The starting design was a 94-residue minibinder set against a bacterial ABM domain-containing protein.

Target sequence: MAVYVIIKRKLTINAPEKLMPLMEELSRRAREQPGYLATEILQSTENQENYMVISKWETAGDWEKWFQSKERRTIQGNVDSLIGERTFYEIFQPVG

Starting binder sequence: NPLDWSAFFAGVSRETLERNLAIADEAEDPETVLDEMMDALVESGEATLESVAVLDEYLIRAGVIEREQGPEAARAYREEQIRAARAELERLLQ

Structure prediction before any mutation:
């Protein structure tokens, strides 16, 4: 069953020029993983510091293998250290 | 808040706990020890969303300390967390 993995976060100013290349590399590596389907990065129209990343995977297990991978842990660590806070994930499944 | 090493090792088999204790005891470089413990959990199929989250938080805190306070402080922090993880391993293996 396909799953949607959601990240919501508030990015205080400072590092969009440093952050975006890391996010792009993280996305590029995720696209190479078995079961990857899509990613969308969204920005709130009301609070432009608020972002949401939605990724879609063929199964929860496919995402879990990516999530546990050393490759993801390394790149995500660089992202999270730059921001100064851990990325929080919530996993959703379609209701219909 | 202290890192939750109890959650990191929750449900992990005795074999993998013993392997992680050996990783801690044989380490020469604190920078890689806890990541090697996670590698063992992944290899054994025992990594969970929570155990990865604990490791991610550790890596962030060490990185922030290094940026703000320098490499000596980050090394001390890593050594402190390895001792905490090791203490939890010993408790679970009693």
């Amino acid at each position: 069953m396909a799953v949607y993995v959601i990240i919501k976060r508030k990015l205080t100013i400072n590092a969009p020029e440093k952050l975006m290349p890391l996010m792009e590399e993280l996305s590029r590596r995720a696209r190479e993983q078995p079961g990857y389907l899509a990613t969308e990065i969204l920005q709130s129209t009301e609070n432009q510091e608020n972002y949401m990343v939605i990724s879609k995977w063929e199964t929860a297990g496919d995402w879990e293998k990516w999530f546990q991978s050393k490759e993801r842990r390394t790149i995500q660590g660089n992202v999270d250290s730059l921001i100064g806070e851990r990325t929080f994930y919530e996993i959703f499944q379609p209701v219909g | 808040n202290p890192l939750d090493w109890s959650a990191f090792f929750a449900g992990v088999s005795r074999e993998t706990l013993e392997r992680n204790l050996a990783i801690a005891d044989e380490a020469e470089d604190p920078e890689t020890v806890l990541d090697e413990m996670m590698d063992a959990l992944v290899e054994s199929g025992e990594a969970t969303l929570e155990s990865v989250a604990v490791l991610d938080e550790y890596l962030i805190r060490a990185g922030v300390i290094e940026r703000e306070q320098g490499p000596e402080a980050a090394r001390a922090y890593r050594e402190e967390q390895i001792r905490a993880a090791r203490a939890e391993l010993e408790r679970l293996l009693q």

On the binder's third helix, D35 and D39 formed salt bridges with target K70 and R73, while M38 lay against R73. Binder A47, in the following loop, met target Q68. The fourth helix ran from target W63 and F67, past R72 and R86, to S81. All structures and effects on binding described here are a model's predictions, presumably reasonable but never measured.

## Candidate 1: D56->L

D56->L had a strongly negative predicted effect. Binder D56 had formed a salt bridge with target R72 and rested against R86; with leucine, the binder could not be placed reliably. A position between two arginines probably needs the acid.

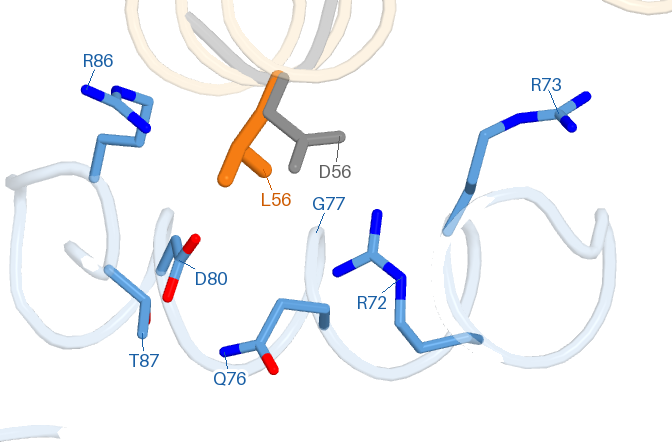
D56->L laid onto the earlier pose near target R72 and R86, with the old side chain gray, the new one orange and target residues blue. The close-ups each come from a single predicted structure, whose polar contacts are dashed; the discussion ignores those that don't recur across predictions.

## Candidate 2: A47->S

With A47->S, predicted binding was weaker. The loop alanine had touched target Q68 and made a backbone hydrogen bond with it. Serine's hydroxyl may suit this spot less well, but the candidate's pose was too uncertain to tell.

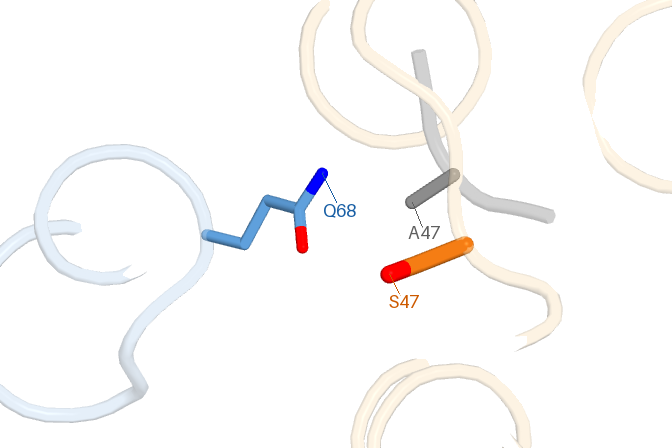
A47->S beside target Q68.

## Candidate 3: V42->S

V42->S made predicted binding much weaker. The valine had only grazed target Q68 and R73, and the candidate had no dependable pose, so contacts do not explain the loss. Valine may help hold the binder's third helix in place.

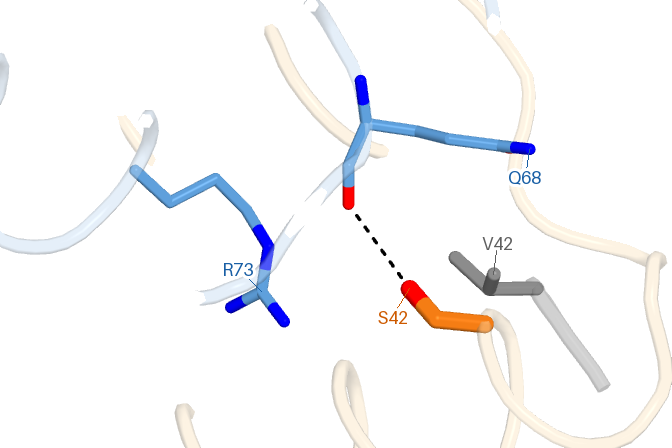
V42->S near target Q68 and R73.

## Candidate 4: L49->F

The predicted effect of L49->F was strongly positive, and this candidate became the baseline. Phenylalanine, early in the fourth helix, kept leucine's contacts with target W63 and F67 and also reached Y89. The larger ring probably filled this aromatic patch better. Farther along, binder V64 gained contact with target S81.

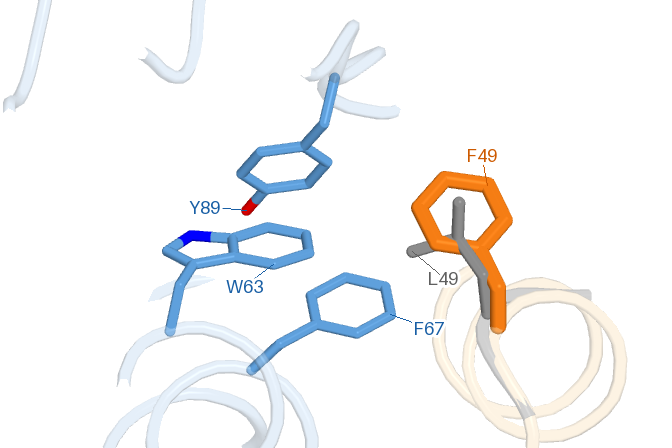
L49->F with target W63, F67 and Y89.

## Candidate 5: E57->Q

Predicted binding was much weaker after E57->Q. The glutamate's salt bridge with target R86 gave way to a glancing contact, and binder V64 lost touch with target S81. Glutamine, similar in size but neutral, apparently offered the arginine little in place of the charge.

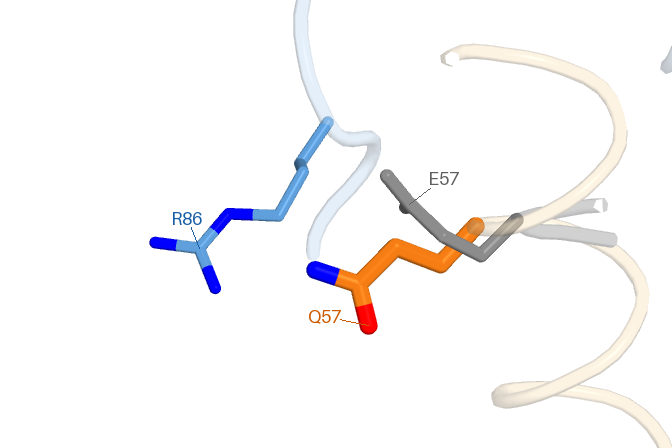
E57->Q beside target R86.

## Candidate 6: D35->A

For D35->A, the predicted effect was strongly negative. Alanine could not make the aspartate's salt bridges to target K70 and R73, and no trustworthy pose emerged. This acid likely anchors the binder's third helix.

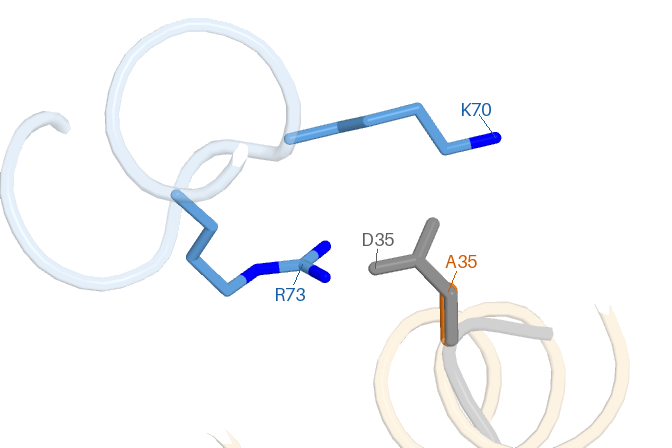
D35->A with target K70 and R73.

## Candidate 7: R67->I

R67->I gave stronger predicted binding and joined F49 in the baseline. The binder's arginine had hydrogen-bonded to the backbone of target S81, whereas isoleucine nestled against both S81 and L82. Nonpolar packing seems to serve this part of the fourth helix better.

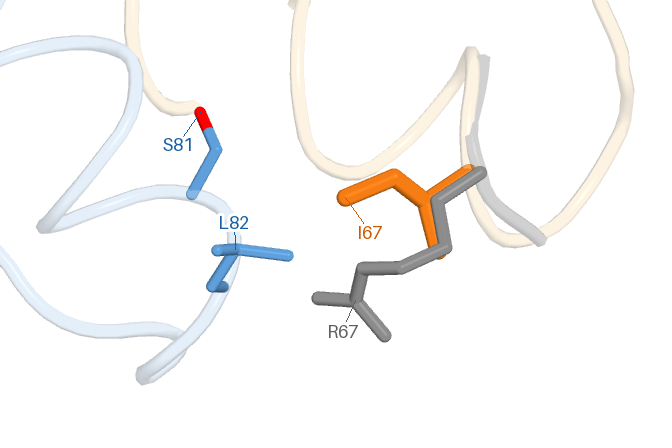
R67->I near target S81 and L82.

## Candidate 8: L59->Q

L59->Q left predicted binding far weaker. Leucine, in the fourth helix, had leaned on target R73, while glutamine merely brushed S81. Binder D35 also lost a backbone hydrogen bond with R73, and binder V64 its contact with S81. Leucine may steady the arginine by supporting its hydrocarbon stem.

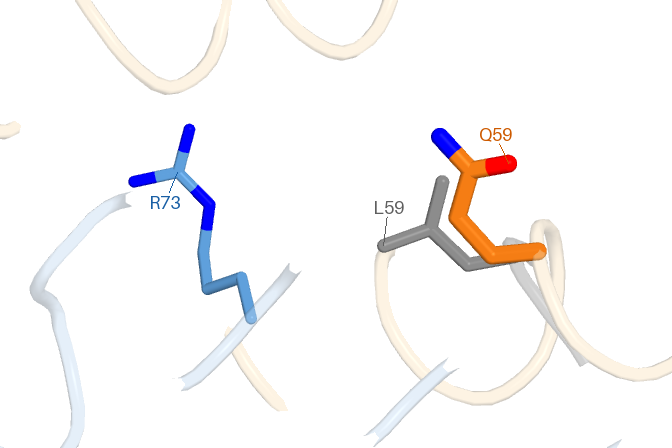
L59->Q beside target R73.

## Candidate 9: I60->M

I60->M had a positive predicted effect and was carried forward. In the baseline, isoleucine had touched target D80 and R86. Methionine kept D80, exchanged R86 for the loop residues G84 and E85, and added a backbone hydrogen bond with S81. An unbranched side chain may let the fourth helix settle more comfortably here.

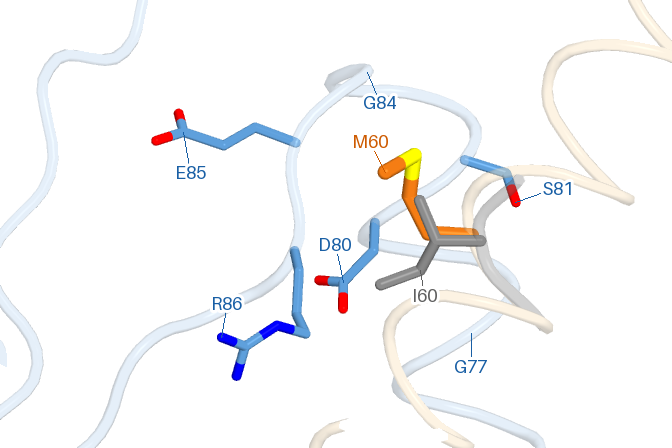
I60->M among target D80, S81, G84, E85 and R86.

## Candidate 10: D39->E

D39->E left predicted binding about the same and was not kept. The longer acid held the salt bridge with target R73 but not K70, and binder D35 lost its backbone hydrogen bond with R73. Neither lost interaction appeared essential.

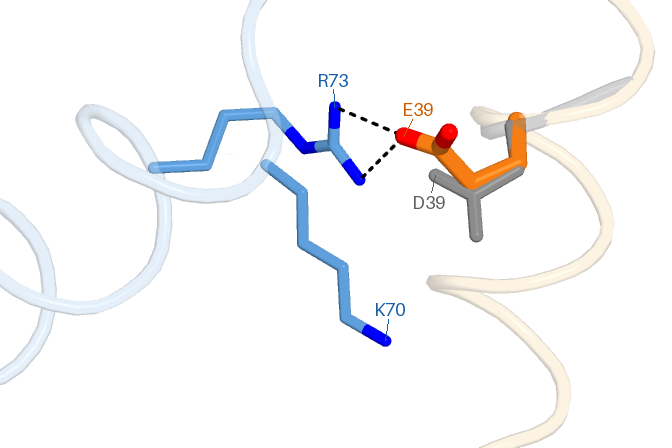
D39->E with target K70 and R73.

## Candidate 11: M60->A

The predicted effect of M60->A was roughly neutral, so methionine stayed. Alanine traded methionine's contacts for one with target R86. Binder V64 reached target G84, while binder D56 and L59 stopped packing against target R86 and R73, respectively. The earlier gain may therefore have come more from removing isoleucine than from methionine's reach.

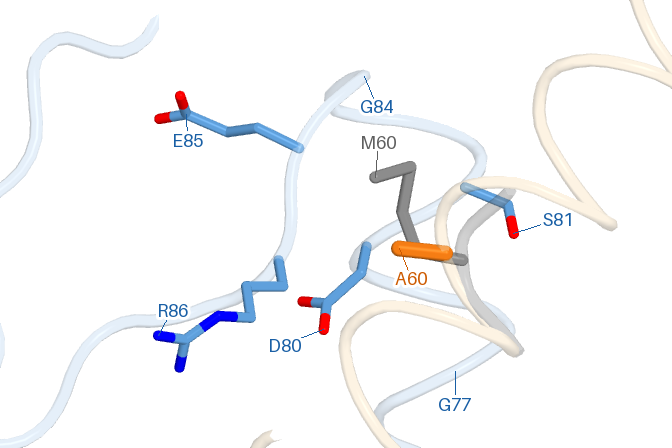
M60->A among target D80, S81, G84, E85 and R86.

## Candidate 12: V52->F

Predicted binding was weaker with V52->F. The ring kept valine's contacts with target F67 and Q68 and added R73, but binder A47 no longer rested against Q68. Extra bulk on the fourth helix may have displaced the neighboring loop.

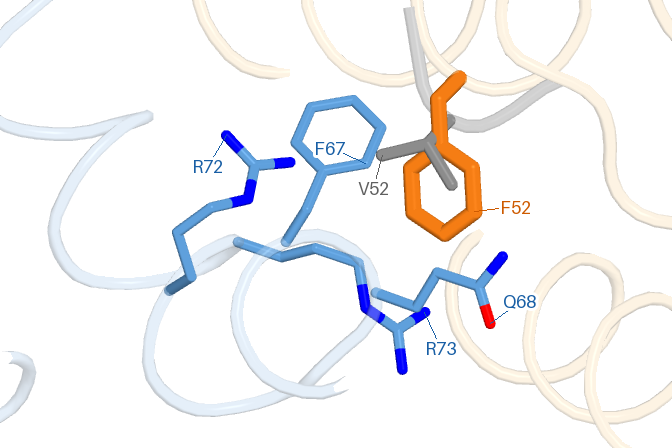
V52->F near target F67, Q68, R72 and R73.

## Candidate 13: E57->W

E57->W made little difference to predicted binding, and the baseline stood. Tryptophan gave up the salt bridge but still lay against target R86 and reached F88, while binder M60 lost contact with target G84. Broad aromatic packing may replace the charge pairing in a way glutamine could not, although glutamine was tried on an earlier baseline.

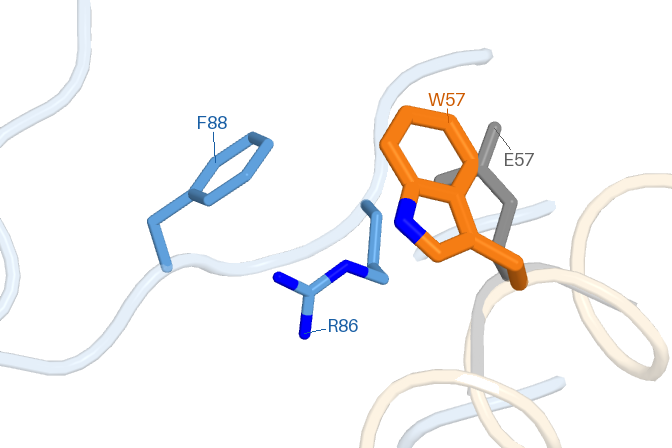
E57->W with target R86 and F88.

## Candidate 14: D39->K

After D39->K, predicted binding was essentially unchanged, and the edit was dropped. The salt bridges to target K70 and R73 disappeared, lysine found no lasting partner, and binder D35 lost its backbone hydrogen bond with R73. Tolerance of a reversed charge suggests that binder D39 contributed little, despite sharing partners with D35.

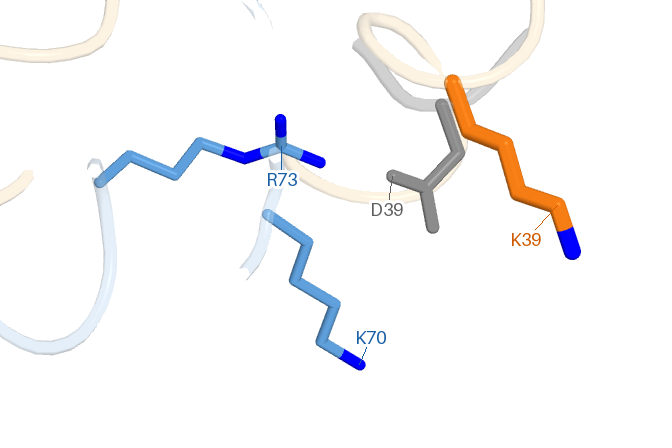
D39->K near target K70 and R73.

## Candidate 15: L55->H

L55->H had no clear predicted effect and was not adopted. Leucine had pressed against target R73, which histidine only skimmed. Binder D35 lost its backbone hydrogen bond with R73, while binder V42 gained packing with target Q68. Either these shifts balanced out or the leucine contact mattered little.

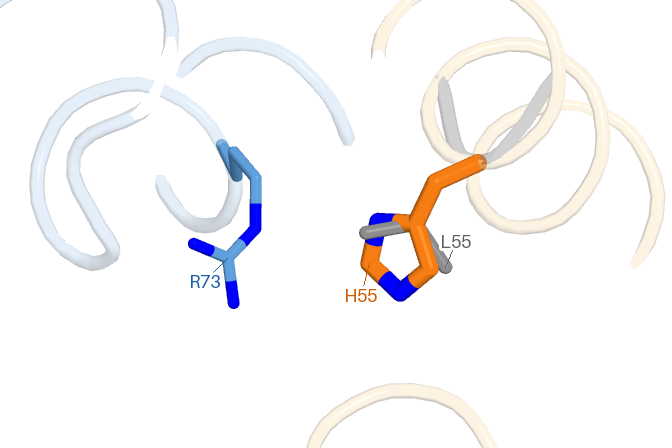
L55->H beside target R73.

## Candidate 16: V64->G

Predicted binding held about level with V64->G, and valine remained in the baseline. Side-chain packing against target S81 was replaced by backbone hydrogen bonds to it from binder G64 and L59. A closer backbone approach may have made up for the missing side chain.

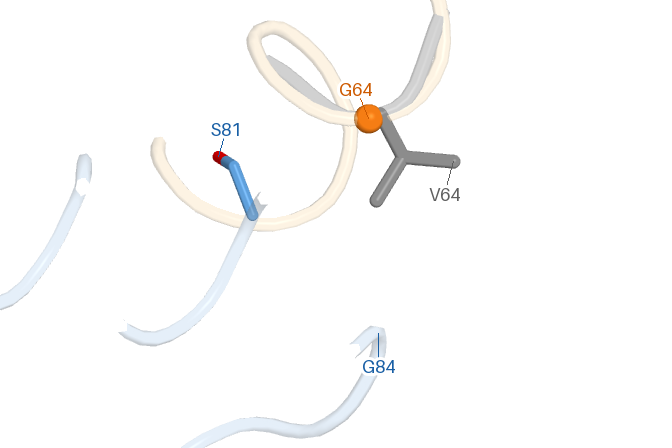
V64->G near target S81 and G84.

## Candidate 17: M60->S

M60->S was about neutral in predicted effect and was not retained. Serine kept the backbone hydrogen bond with target S81 and touched R86 instead of D80, G84 and E85. Binder V64 gained target G84, and binder D56 lost its packing with R86. As with alanine, methionine's length seemed dispensable.

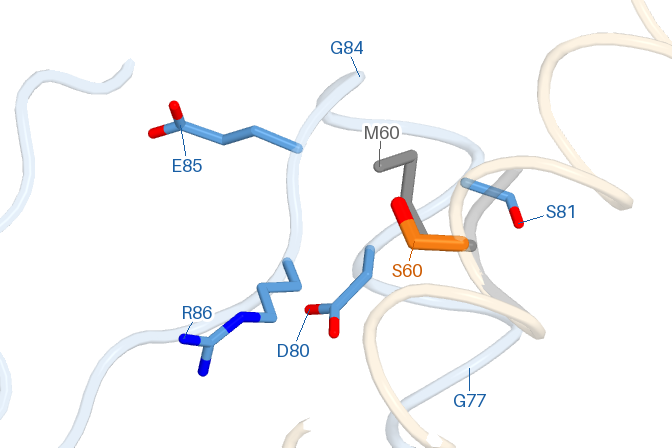
M60->S among target D80, S81, G84, E85 and R86.

## The resulting design

The best design overall carried L49->F + R67->I + I60->M. Its predicted binding was much stronger than that of the starting design, and its interface was modelled with confidence.

Final binder sequence: NPLDWSAFFAGVSRETLERNLAIADEAEDPETVLDEMMDALVESGEATFESVAVLDEYLMRAGVIEIEQGPEAARAYREEQIRAARAELERLLQ

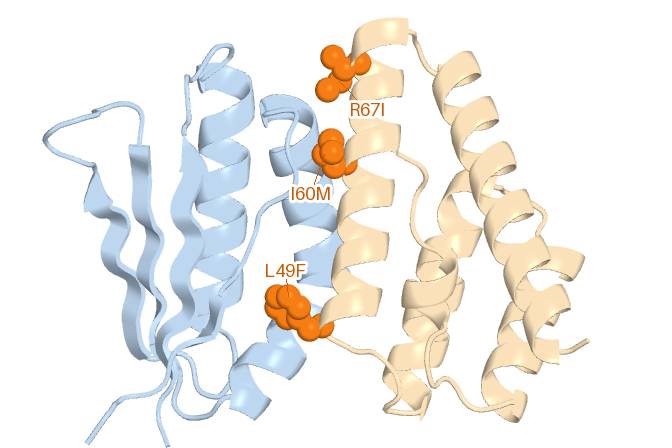
The final complex, with the target pale blue, the binder pale orange and the side chains from L49->F + R67->I + I60->M as orange spheres.

Against this target, the predictions favor nonpolar contacts at both ends of the fourth helix's binding face: an aromatic ring at binder position 49 for target W63, F67, Y89 and I91, and isoleucine at binder position 67 for target S81 and L82. Between them, they favor acids at binder positions 35, facing target K70 and R73, and 56, facing target R72, with leucine at 59 supporting R73. Binder position 57 appears to need firm contact with target R86, through either glutamate's charge or tryptophan's broad ring. At binder position 60, methionine was preferred to isoleucine, and alanine and serine did about as well as methionine.

Binder positions 39, 55 and 64 tolerated the single edits tried. The predictions argue against serine at binder positions 42 and 47, a bulky ring at 52, glutamine at 57 or 59, and nonpolar replacements for the acids at 35 and 56.